Our target is a bacterial protein annotated as molybdopterin-guanine dinucleotide biosynthesis protein A, possibly a single domain of it. The site spans helix, strand and loop, and mixes acidic side chains with nonpolar patches of proline, leucine and valine.

Here is the target: MSHKICRVVSFEKVAPFTLRVRFDDDTVQVIDFRTVLAGELYGPLQDASLFDQVRIDPEVHTLVWPNGADFDPAILHDWPESGEALKGLAKNWTSPHPETQRASR

And here is the nanobody we start from: EVQLVESGGGLVQPGGSLTLSCAASGSTFSDYTMAWYRQAPGKKRELVAGIVPNDYAYYMDSVKGRFTISRDNAKNSVYLQMNSLRAEDTAVYYCAAIDLSPRTRERYWGQGTLVTVSS

Predicted structure:
């Protein structure tokens, strides 16, 4: 069986660096991004005024920031599992960046 | 596609100032986030400063208060004013344009301009 492709439909800021994200399957995730804001692409988002310029990309249906950072919507949708995995990898990684799936772009 | 040409690098004493310029070719310059990166010998390239299309500027911590990024969309140019220069600012400085189009998501680079801070 194939899995449904996840789409971000809305979000709101609920705390610094923390967004409540709703998906097209009615899933809601509250995501604290602070633990993943590292490296060349995501580290600049530690500037709260830059982080707060996030938007939904209307063609790929995920969160995107003005510096080019984004996330795979499946990672956002499954954040309880994917967020823990990213924290574990980030502790052990010196290079490459924890967001290696983004590096090919 | 955009082509970027940096200029303004040179030799400067500690405490001095220097202005880097980056000229961009292309009709969509005003839509890009423009940034300066630098790479010192033997080190990884690092972000120095960026400026988004709405003119919001962001900086790495070590240059805040000393460096100012600005853009002039009429001239398709981005600038880096560097004040209070230190030896650790010695690097090749690269201009970058970040294309936020969903289909491309590409980053374009110039050839770089060398800044040497030495007494």
């Amino acid at each position: 069986m194939s899995h449904k492709i996840c789409r971000v439909v809305s979000f709101e800021k609920v705390a610094p660096f923390t967004l409540r994200v709703r998906f097209d399957d009615d899933t809601v995730q509250v995501i604290d991004f602070r633990t993943v804001l590292a490296g060349e692409l995501y580290g600049p988002l530690q500037d709260a005024s830059l982080f707060d310029q996030v938007r939904i990309d209307p063609e790929v249906h995920t969160l995107v920031w003005p510096n080019g950072a984004d996330f795979d919507p499946a990672i956002l949708h499954d954040w309880p599992e994917s967020g823990e995995a990213l924290k574990g990898l980030a502790k052990n990684w010196t290079s490459p960046h924890p967001e290696t799936q983004r590096a090919s772009r | 596609e955009v082509q970027l040409v940096e200029s303004g690098g040179g030799l400067v004493q500690p405490g001095g100032s220097l202005t880097l310029s980056c000229a961009a070719s292309g009709s969509t310059f005003s839509d890009y986030t423009m940034a300066w990166y630098r790479q010192a010998p033997g080190k990884k390239r690092e972000l120095v400063a960026g400026i988004v299309p709405n003119d919001y500027a962001y900086y790495m911590d070590s240059v805040k208060g000393r460096f100012t990024i600005s853009r002039d969309n009429a001239k398709n140019s981005v600038y880096l004013q560097m004040n209070s220069l230190r030896a650790e600012d010695t690097a090749v400085y690269y201009c970058a344009a970040i294309d936020l189009s969903p289909r491309t998501r590409e980053r374009y680079w110039g050839q770089g301009t060398l800044v040497t801070v030495s007494s």

Every structure and outcome here is a prediction drawn from a modelled interface, and none is measured. Numbering runs sequentially along each chain, without an antibody scheme.

At the start, the binder's framework meets target Glu40 and Pro44. Its CDR1 loop reaches target Pro66, CDR2 lies around target Leu50, and CDR3 faces the target's Asp57, Glu59 and Asp70. Each round modifies the best variant so far, the working design, and is judged against it.

We begin with binder Asn54 to Asp and Tyr56 to Arg, in CDR2, a pair predicted to be very harmful. Beforehand, Asn54 hydrogen-bonds to target Gln53, while Tyr56 bonds to target Asp47 and rests against it, Ser49 and Leu50. The variant cannot be placed reliably, so we have no new contacts to read.

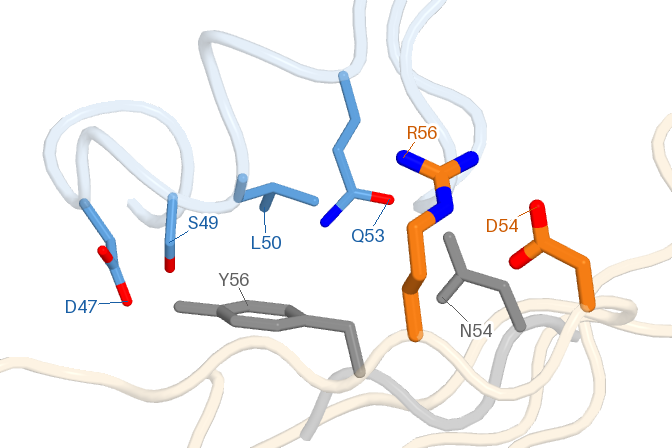
Asn54 to Asp and Tyr56 to Arg, with old side chains gray, new ones orange, and target Asp47, Ser49, Leu50 and Gln53 blue. Dashes in these pictures mark polar contacts in a single prediction; the text counts only contacts that most of the models share.

Round two changes Pro102 to His and Arg103 to Gly in CDR3, and is predicted to be helpful. Proline lay against target Asp57 and Glu59, whereas histidine only grazes Glu59. Arginine's salt bridge to Glu59 gives way to a hydrogen bond from glycine's backbone, and binder Arg105 gains packing against target Asp70. Glycine's flexibility may help the loop settle, though we cannot separate the substitutions. Both enter the working design.

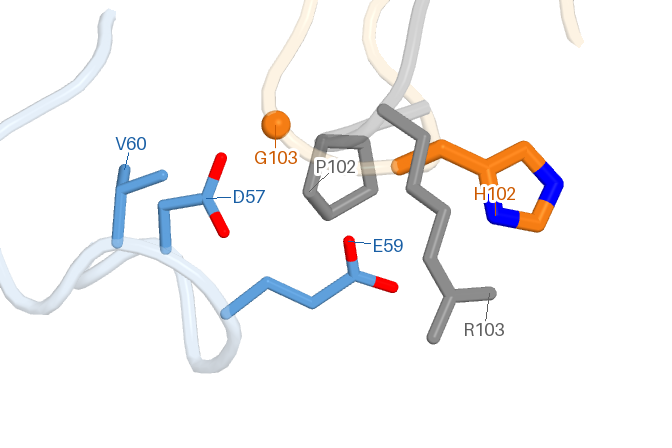
Pro102 to His and Arg103 to Gly, beside target Asp57, Glu59 and Val60.

Next comes Leu100 to Val in CDR3, predicted to be helpful. Valine keeps the contact with target Pro66, and its backbone adds a hydrogen bond to target Arg55. Perhaps the shorter, branched side chain fits this stretch more comfortably. We carry it forward.

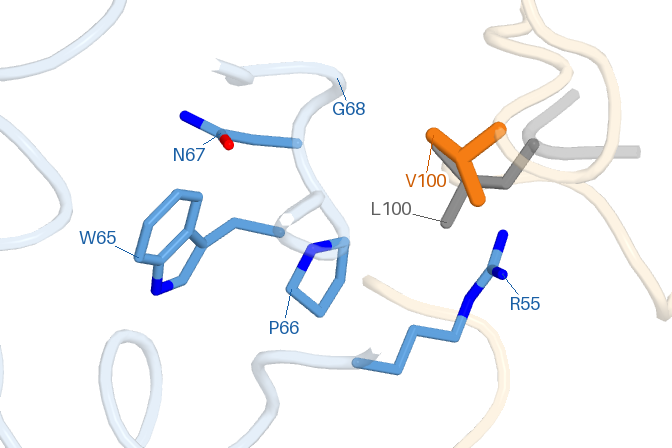
Leu100 to Val, among target Arg55, Trp65, Pro66 and Asn67.

Round four pairs Thr33 to Trp in CDR1 with Arg107 to Tyr in CDR3, and the predicted effect is very harmful. Thr33 hydrogen-bonds to the backbone of target Pro66. Arg107, initially paired with target Glu40, by now only brushes target Leu41 and Asn67. No dependable pose emerges, possibly because tryptophan crowds the threonine's place.

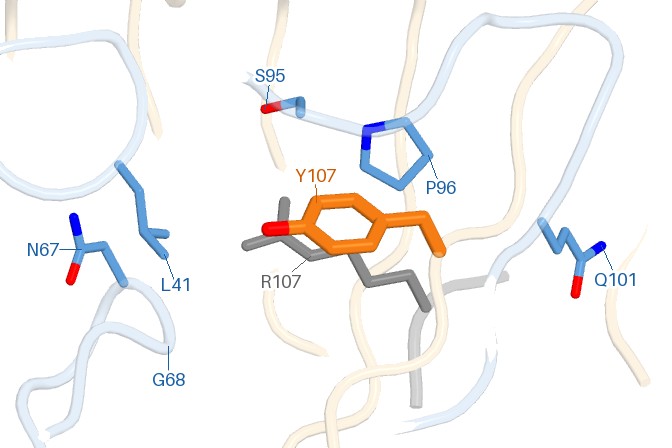
Arg107 to Tyr, near target Leu41, Asn67 and Gly68.

Binder Thr33 to Val with Val52 to Met, in round five, is predicted to be strongly harmful. Both original residues meet target Pro66, Val52 through nonpolar contact from CDR2. The new arrangement is uncertain, but valine lacks threonine's hydroxyl and methionine needs extra room, and either could matter.

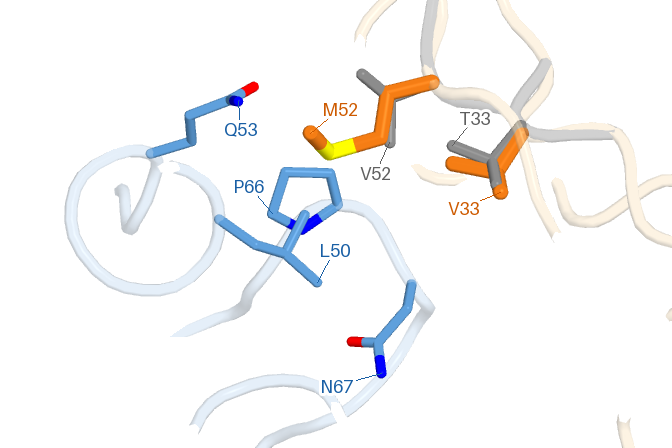
Thr33 to Val and Val52 to Met, overlaid on the earlier pose beside target Leu50, Pro66 and Asn67.

Round six makes one CDR3 substitution, Arg105 to Thr, which is predicted to be harmful. Arginine forms salt bridges with target Asp57 and Asp70 and leans on Val64. Threonine instead touches target Gly68 and hydrogen-bonds to its backbone. That neutral contact seems a poor exchange for a long, positive side chain reaching both acids.

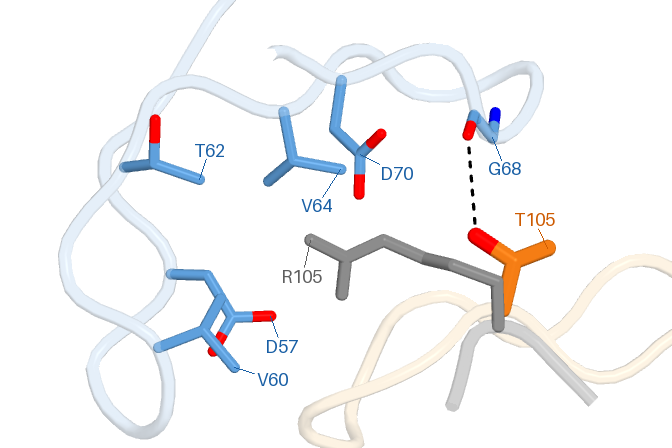
Binder Arg105 to Thr, with target Asp57, Val64, Gly68 and Asp70.

In round seven we have binder Val52 to Trp and Arg107 to Leu, predicted to be very harmful. Val52 sits against target Pro66, while Arg107 has only glancing contacts. A bulky indole may not fit where valine does, but without a trustworthy pose that remains a guess.

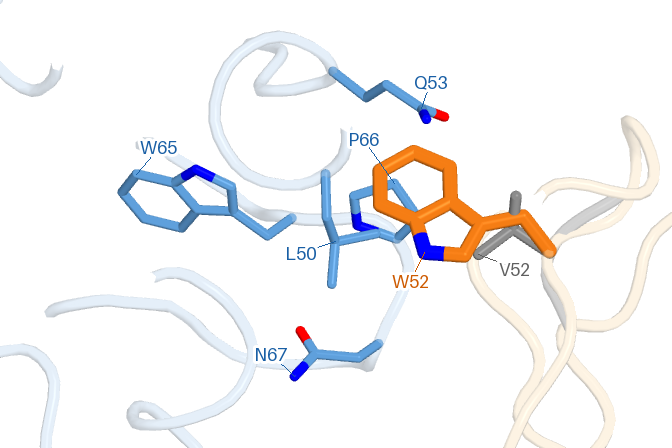
Val52 to Trp, overlaid on the earlier pose near target Leu50, Trp65 and Pro66.

Round eight takes binder Arg105 to Val and Arg107 to His, and is predicted to be severely harmful. The complex is too uncertain to interpret. Still, valine cannot make the salt bridges to target Asp57 and Asp70, and losing both arginines plausibly suits an acidic surface badly.

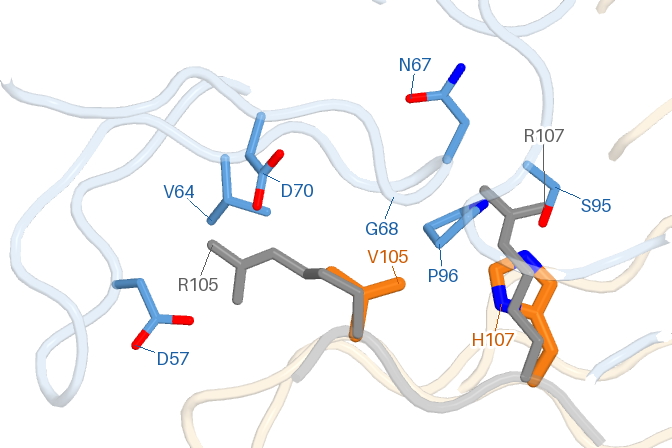
Binder Arg105 to Val and Arg107 to His, with target Asp57, Val64, Asn67 and Asp70.

For round nine, binder Arg105 to Ile and Glu106 to Gln, the prediction is strongly harmful. Glu106 hardly reaches target Ser104, so the loss of arginine's salt bridges is the likelier cause. Isoleucine offers bulk without charge, and the variant has no reliable placement.

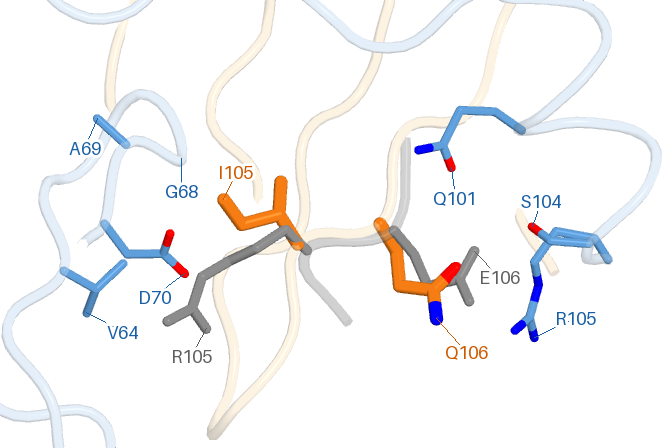
Binder Arg105 to Ile and Glu106 to Gln, overlaid on the earlier pose by target Val64, Asp70 and Ser104.

Round ten combines His102 to Pro with Tyr108 to Phe in CDR3, and is predicted to be helpful. Histidine by now rests on target Glu59, while proline covers both Pro58 and Glu59. Binder Gly103 switches its backbone hydrogen bond from target Glu59 to Asp57. Neither aromatic residue at 108 holds a steady target contact, so proline is the more visible explanation, though it is not isolated. Both substitutions join the working design.

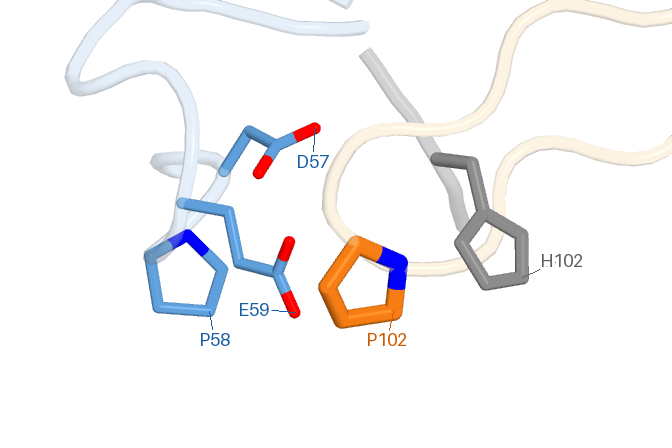
His102 to Pro, beside target Asp57, Pro58 and Glu59.

Binder Thr33 to Tyr, alone in round eleven, is predicted to be very harmful. The threonine that bonds to target Pro66's backbone is gone, and no convincing pose remains. Taken with the tryptophan and valine variants, this suggests a position that needs both small size and a hydroxyl.

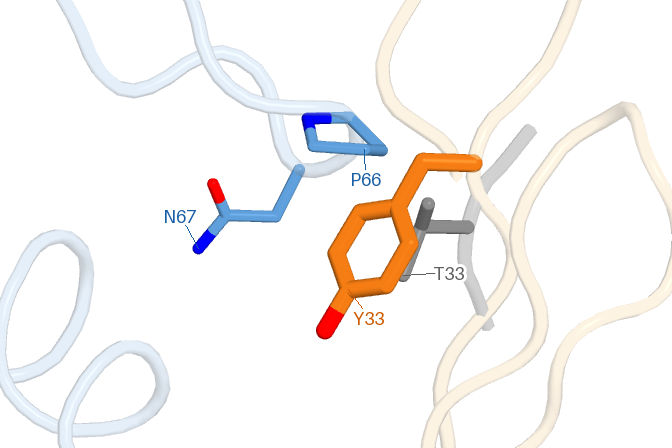
Thr33 to Tyr, next to target Pro66 and Asn67.

Round twelve brings binder Val100 to Tyr and Gly103 to Asp, together predicted to be severely harmful. The original residues bond through their backbones to target Arg55 and Asp57, respectively. We cannot place the variant, but tyrosine may crowd the loop, and aspartate may be repelled by the target's nearby acids.

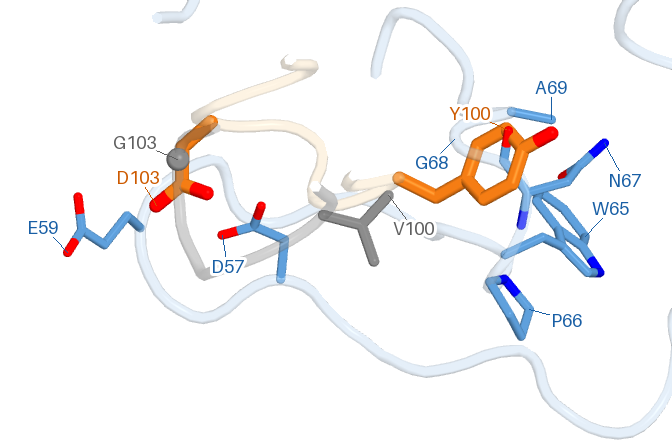
Val100 to Tyr and Gly103 to Asp, overlaid on the earlier pose with target Asp57, Glu59 and Pro66.

With binder Tyr56 to Trp and Val100 to Ala, round thirteen is predicted to be very harmful. Tryptophan lacks the hydroxyl that tyrosine offers target Asp47, and alanine trims the residue bonded to target Arg55. The modelled arrangement is too doubtful to tell us which matters.

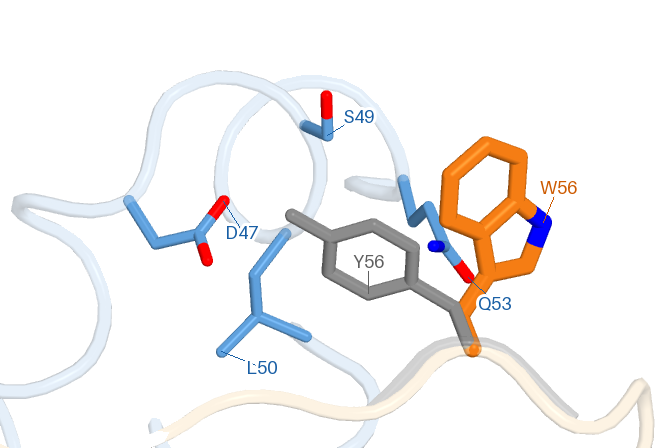
Tyr56 to Trp, overlaid on the earlier pose by target Asp47, Ser49 and Leu50.

Round fourteen changes binder Val100 to Leu and Pro102 to Thr, with a strongly harmful predicted effect. Leucine touches target Pro66 and keeps the backbone bond to Arg55, so that bond does not require valine. Threonine merely skims target Asp57 and Glu59, and binder Gly103 loses its bond to Asp57. Extra packing by binder Tyr58 and Arg105 does not compensate. Proline's rigid ring may be holding this turn in shape.

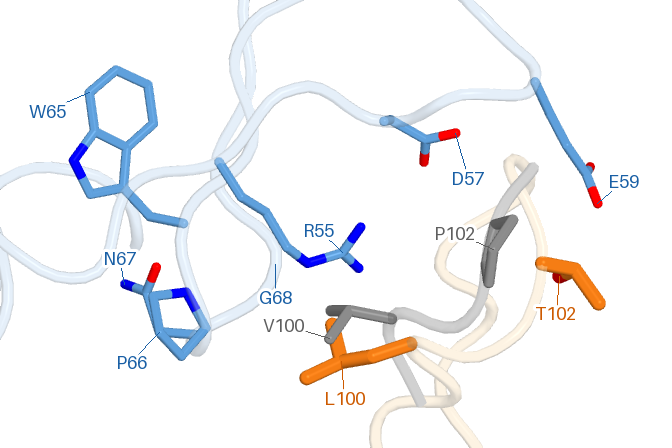
Val100 to Leu and Pro102 to Thr, with target Arg55, Asp57, Glu59 and Pro66.

In round fifteen, binder Asn54 to Asp and Tyr56 to Phe are predicted to be very harmful. Aspartate loses the bond to target Gln53 and finds no stable partner. Phenylalanine lies against target Ser49, Leu50 and Gln53 but cannot hydrogen-bond to Asp47, and the binder shifts position. Those polar contacts may help align CDR2.

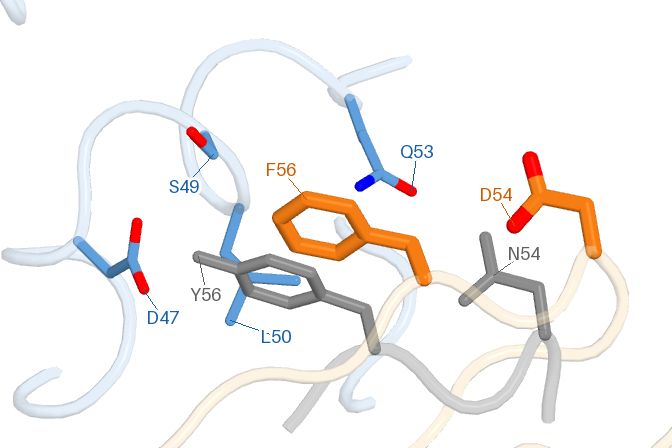
Asn54 to Asp and Tyr56 to Phe, facing target Asp47, Ser49, Leu50 and Gln53.

Round sixteen is binder Gly103 to Lys alone, and it is predicted to be severely harmful. Lysine gains a salt bridge to target Glu59, but the backbone bonds to target Asp57 and Arg55 both disappear. Binder Pro102 slips from target Pro58 and Glu59 onto Asp57, and binder Val100 now meets target Asn67 and Gly68. A matching charge apparently cannot pay for rearranging the loop.

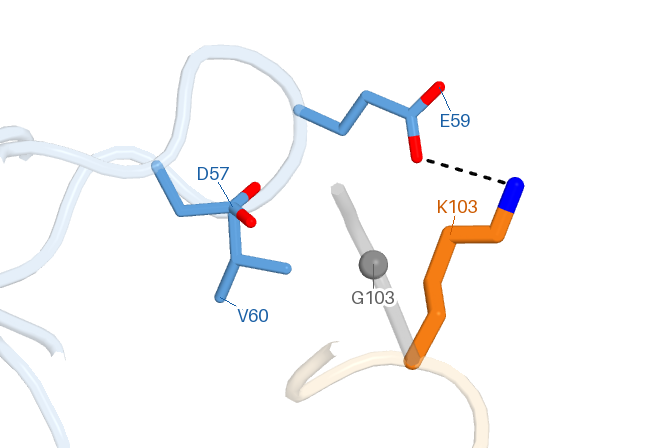
Gly103 to Lys, near target Asp57, Glu59 and Val60.

Tyr58 to Phe in CDR2 and Pro102 to Gly in CDR3 make up round seventeen, predicted to be very harmful. Phenylalanine retains the contacts with target Pro44 and Leu50 and adds Asn67. Glycine scarcely meets target Asp57 and Glu59, and binder Gly103 loses its Asp57 bond, although binder Arg105 and Arg107 gain contacts. The resemblance to round fourteen points toward the missing proline, without proving it.

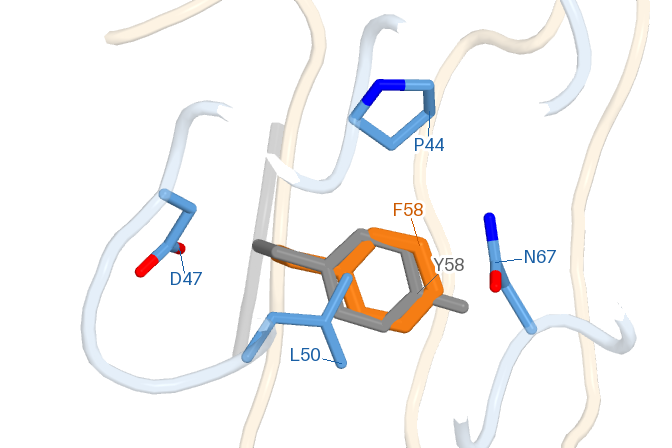
Tyr58 to Phe, among target Pro44, Asp47, Leu50 and Asn67.

Round eighteen, binder Arg105 to Ser and Glu106 to Asp, is predicted to be strongly harmful. Serine gives up the salt bridges to target Asp57 and Asp70 for a faint touch on Gly68. Position 106 loses its slight contact with the target's own Arg105, and the pose moves, as we might expect if an anchor is lost.

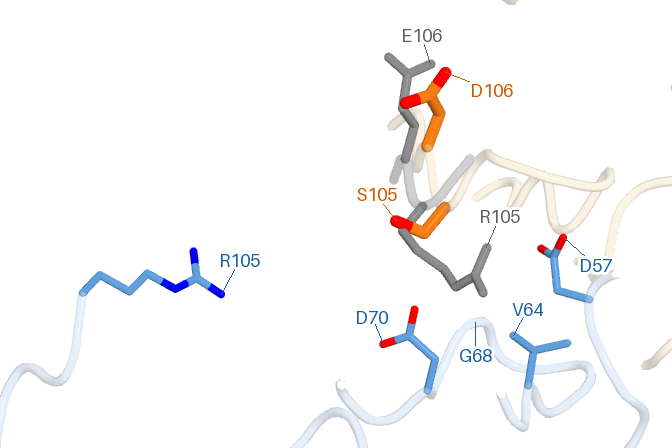
Binder Arg105 to Ser and Glu106 to Asp, with target Asp57, Gly68, Asp70 and Arg105.

In round nineteen, binder Tyr56 to Met is predicted to be harmful. Methionine preserves the packing against target Ser49 and Leu50 but loses Asp47 entirely. Nonpolar contact seems to do only part of tyrosine's job.

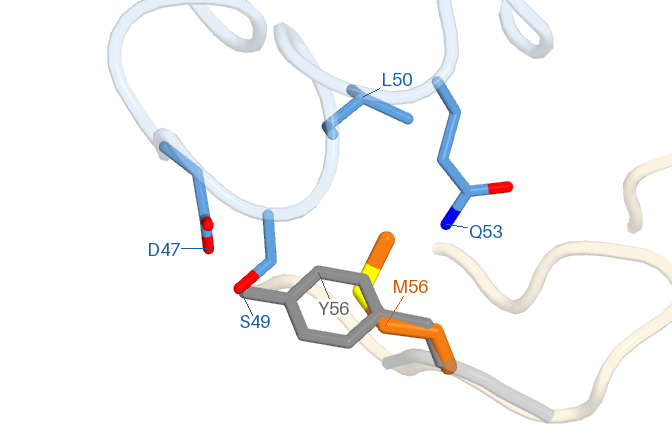
Tyr56 to Met, beside target Asp47, Ser49, Leu50 and Gln53.

The best of the series is therefore the working design from round ten: EVQLVESGGGLVQPGGSLTLSCAASGSTFSDYTMAWYRQAPGKKRELVAGIVPNDYAYYMDSVKGRFTISRDNAKNSVYLQMNSLRAEDTAVYYCAAIDVSPGTRERFWGQGTLVTVSS

It differs from the start by Leu100 to Val, Arg103 to Gly and Tyr108 to Phe, with position 102 back at proline. Its predicted binding ranks far above the starting design's, and its modelled interface carries moderate confidence.

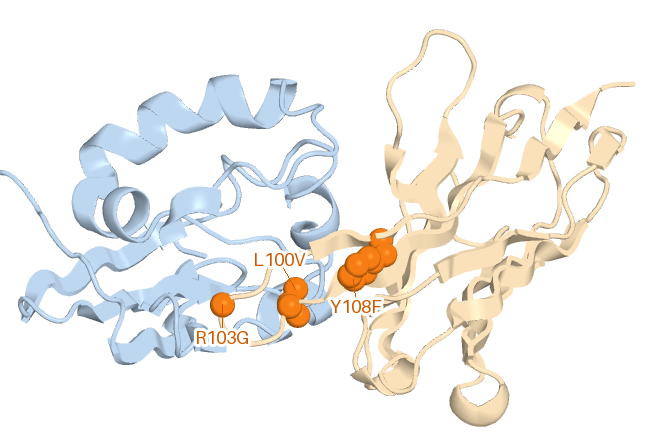
The whole final complex, with the target pale blue, the binder pale orange, and side chains that differ from the start as orange spheres.

So what does this target want from a binder? In CDR3, the predictions favor compact Val100, rigid Pro102 and tiny Gly103, a combination whose backbone bonds to target Arg55 and Asp57. They also favor a long, positive arginine at binder position 105, bridging target Asp57 and Asp70.

In the other loops, they favor small, hydroxyl-bearing Thr33 and modestly sized Val52 at target Pro66, and Tyr56, with a ring for target Leu50 and a hydroxyl for Asp47. The binder's neutral Asn54 and aromatic Tyr58 look worth keeping, though like Val52 they change only alongside other residues. Framework Tyr37 and Arg45 meet target Glu40, and framework Leu47 meets target Pro44, but their importance is untested.

The predictions argue against large side chains around target Pro66, uncharged replacements for binder Arg105, and giving up CDR2's hydrogen bonds. And although the site is acidic, they favor positive charge only where it leaves the backbone contacts of CDR3 intact.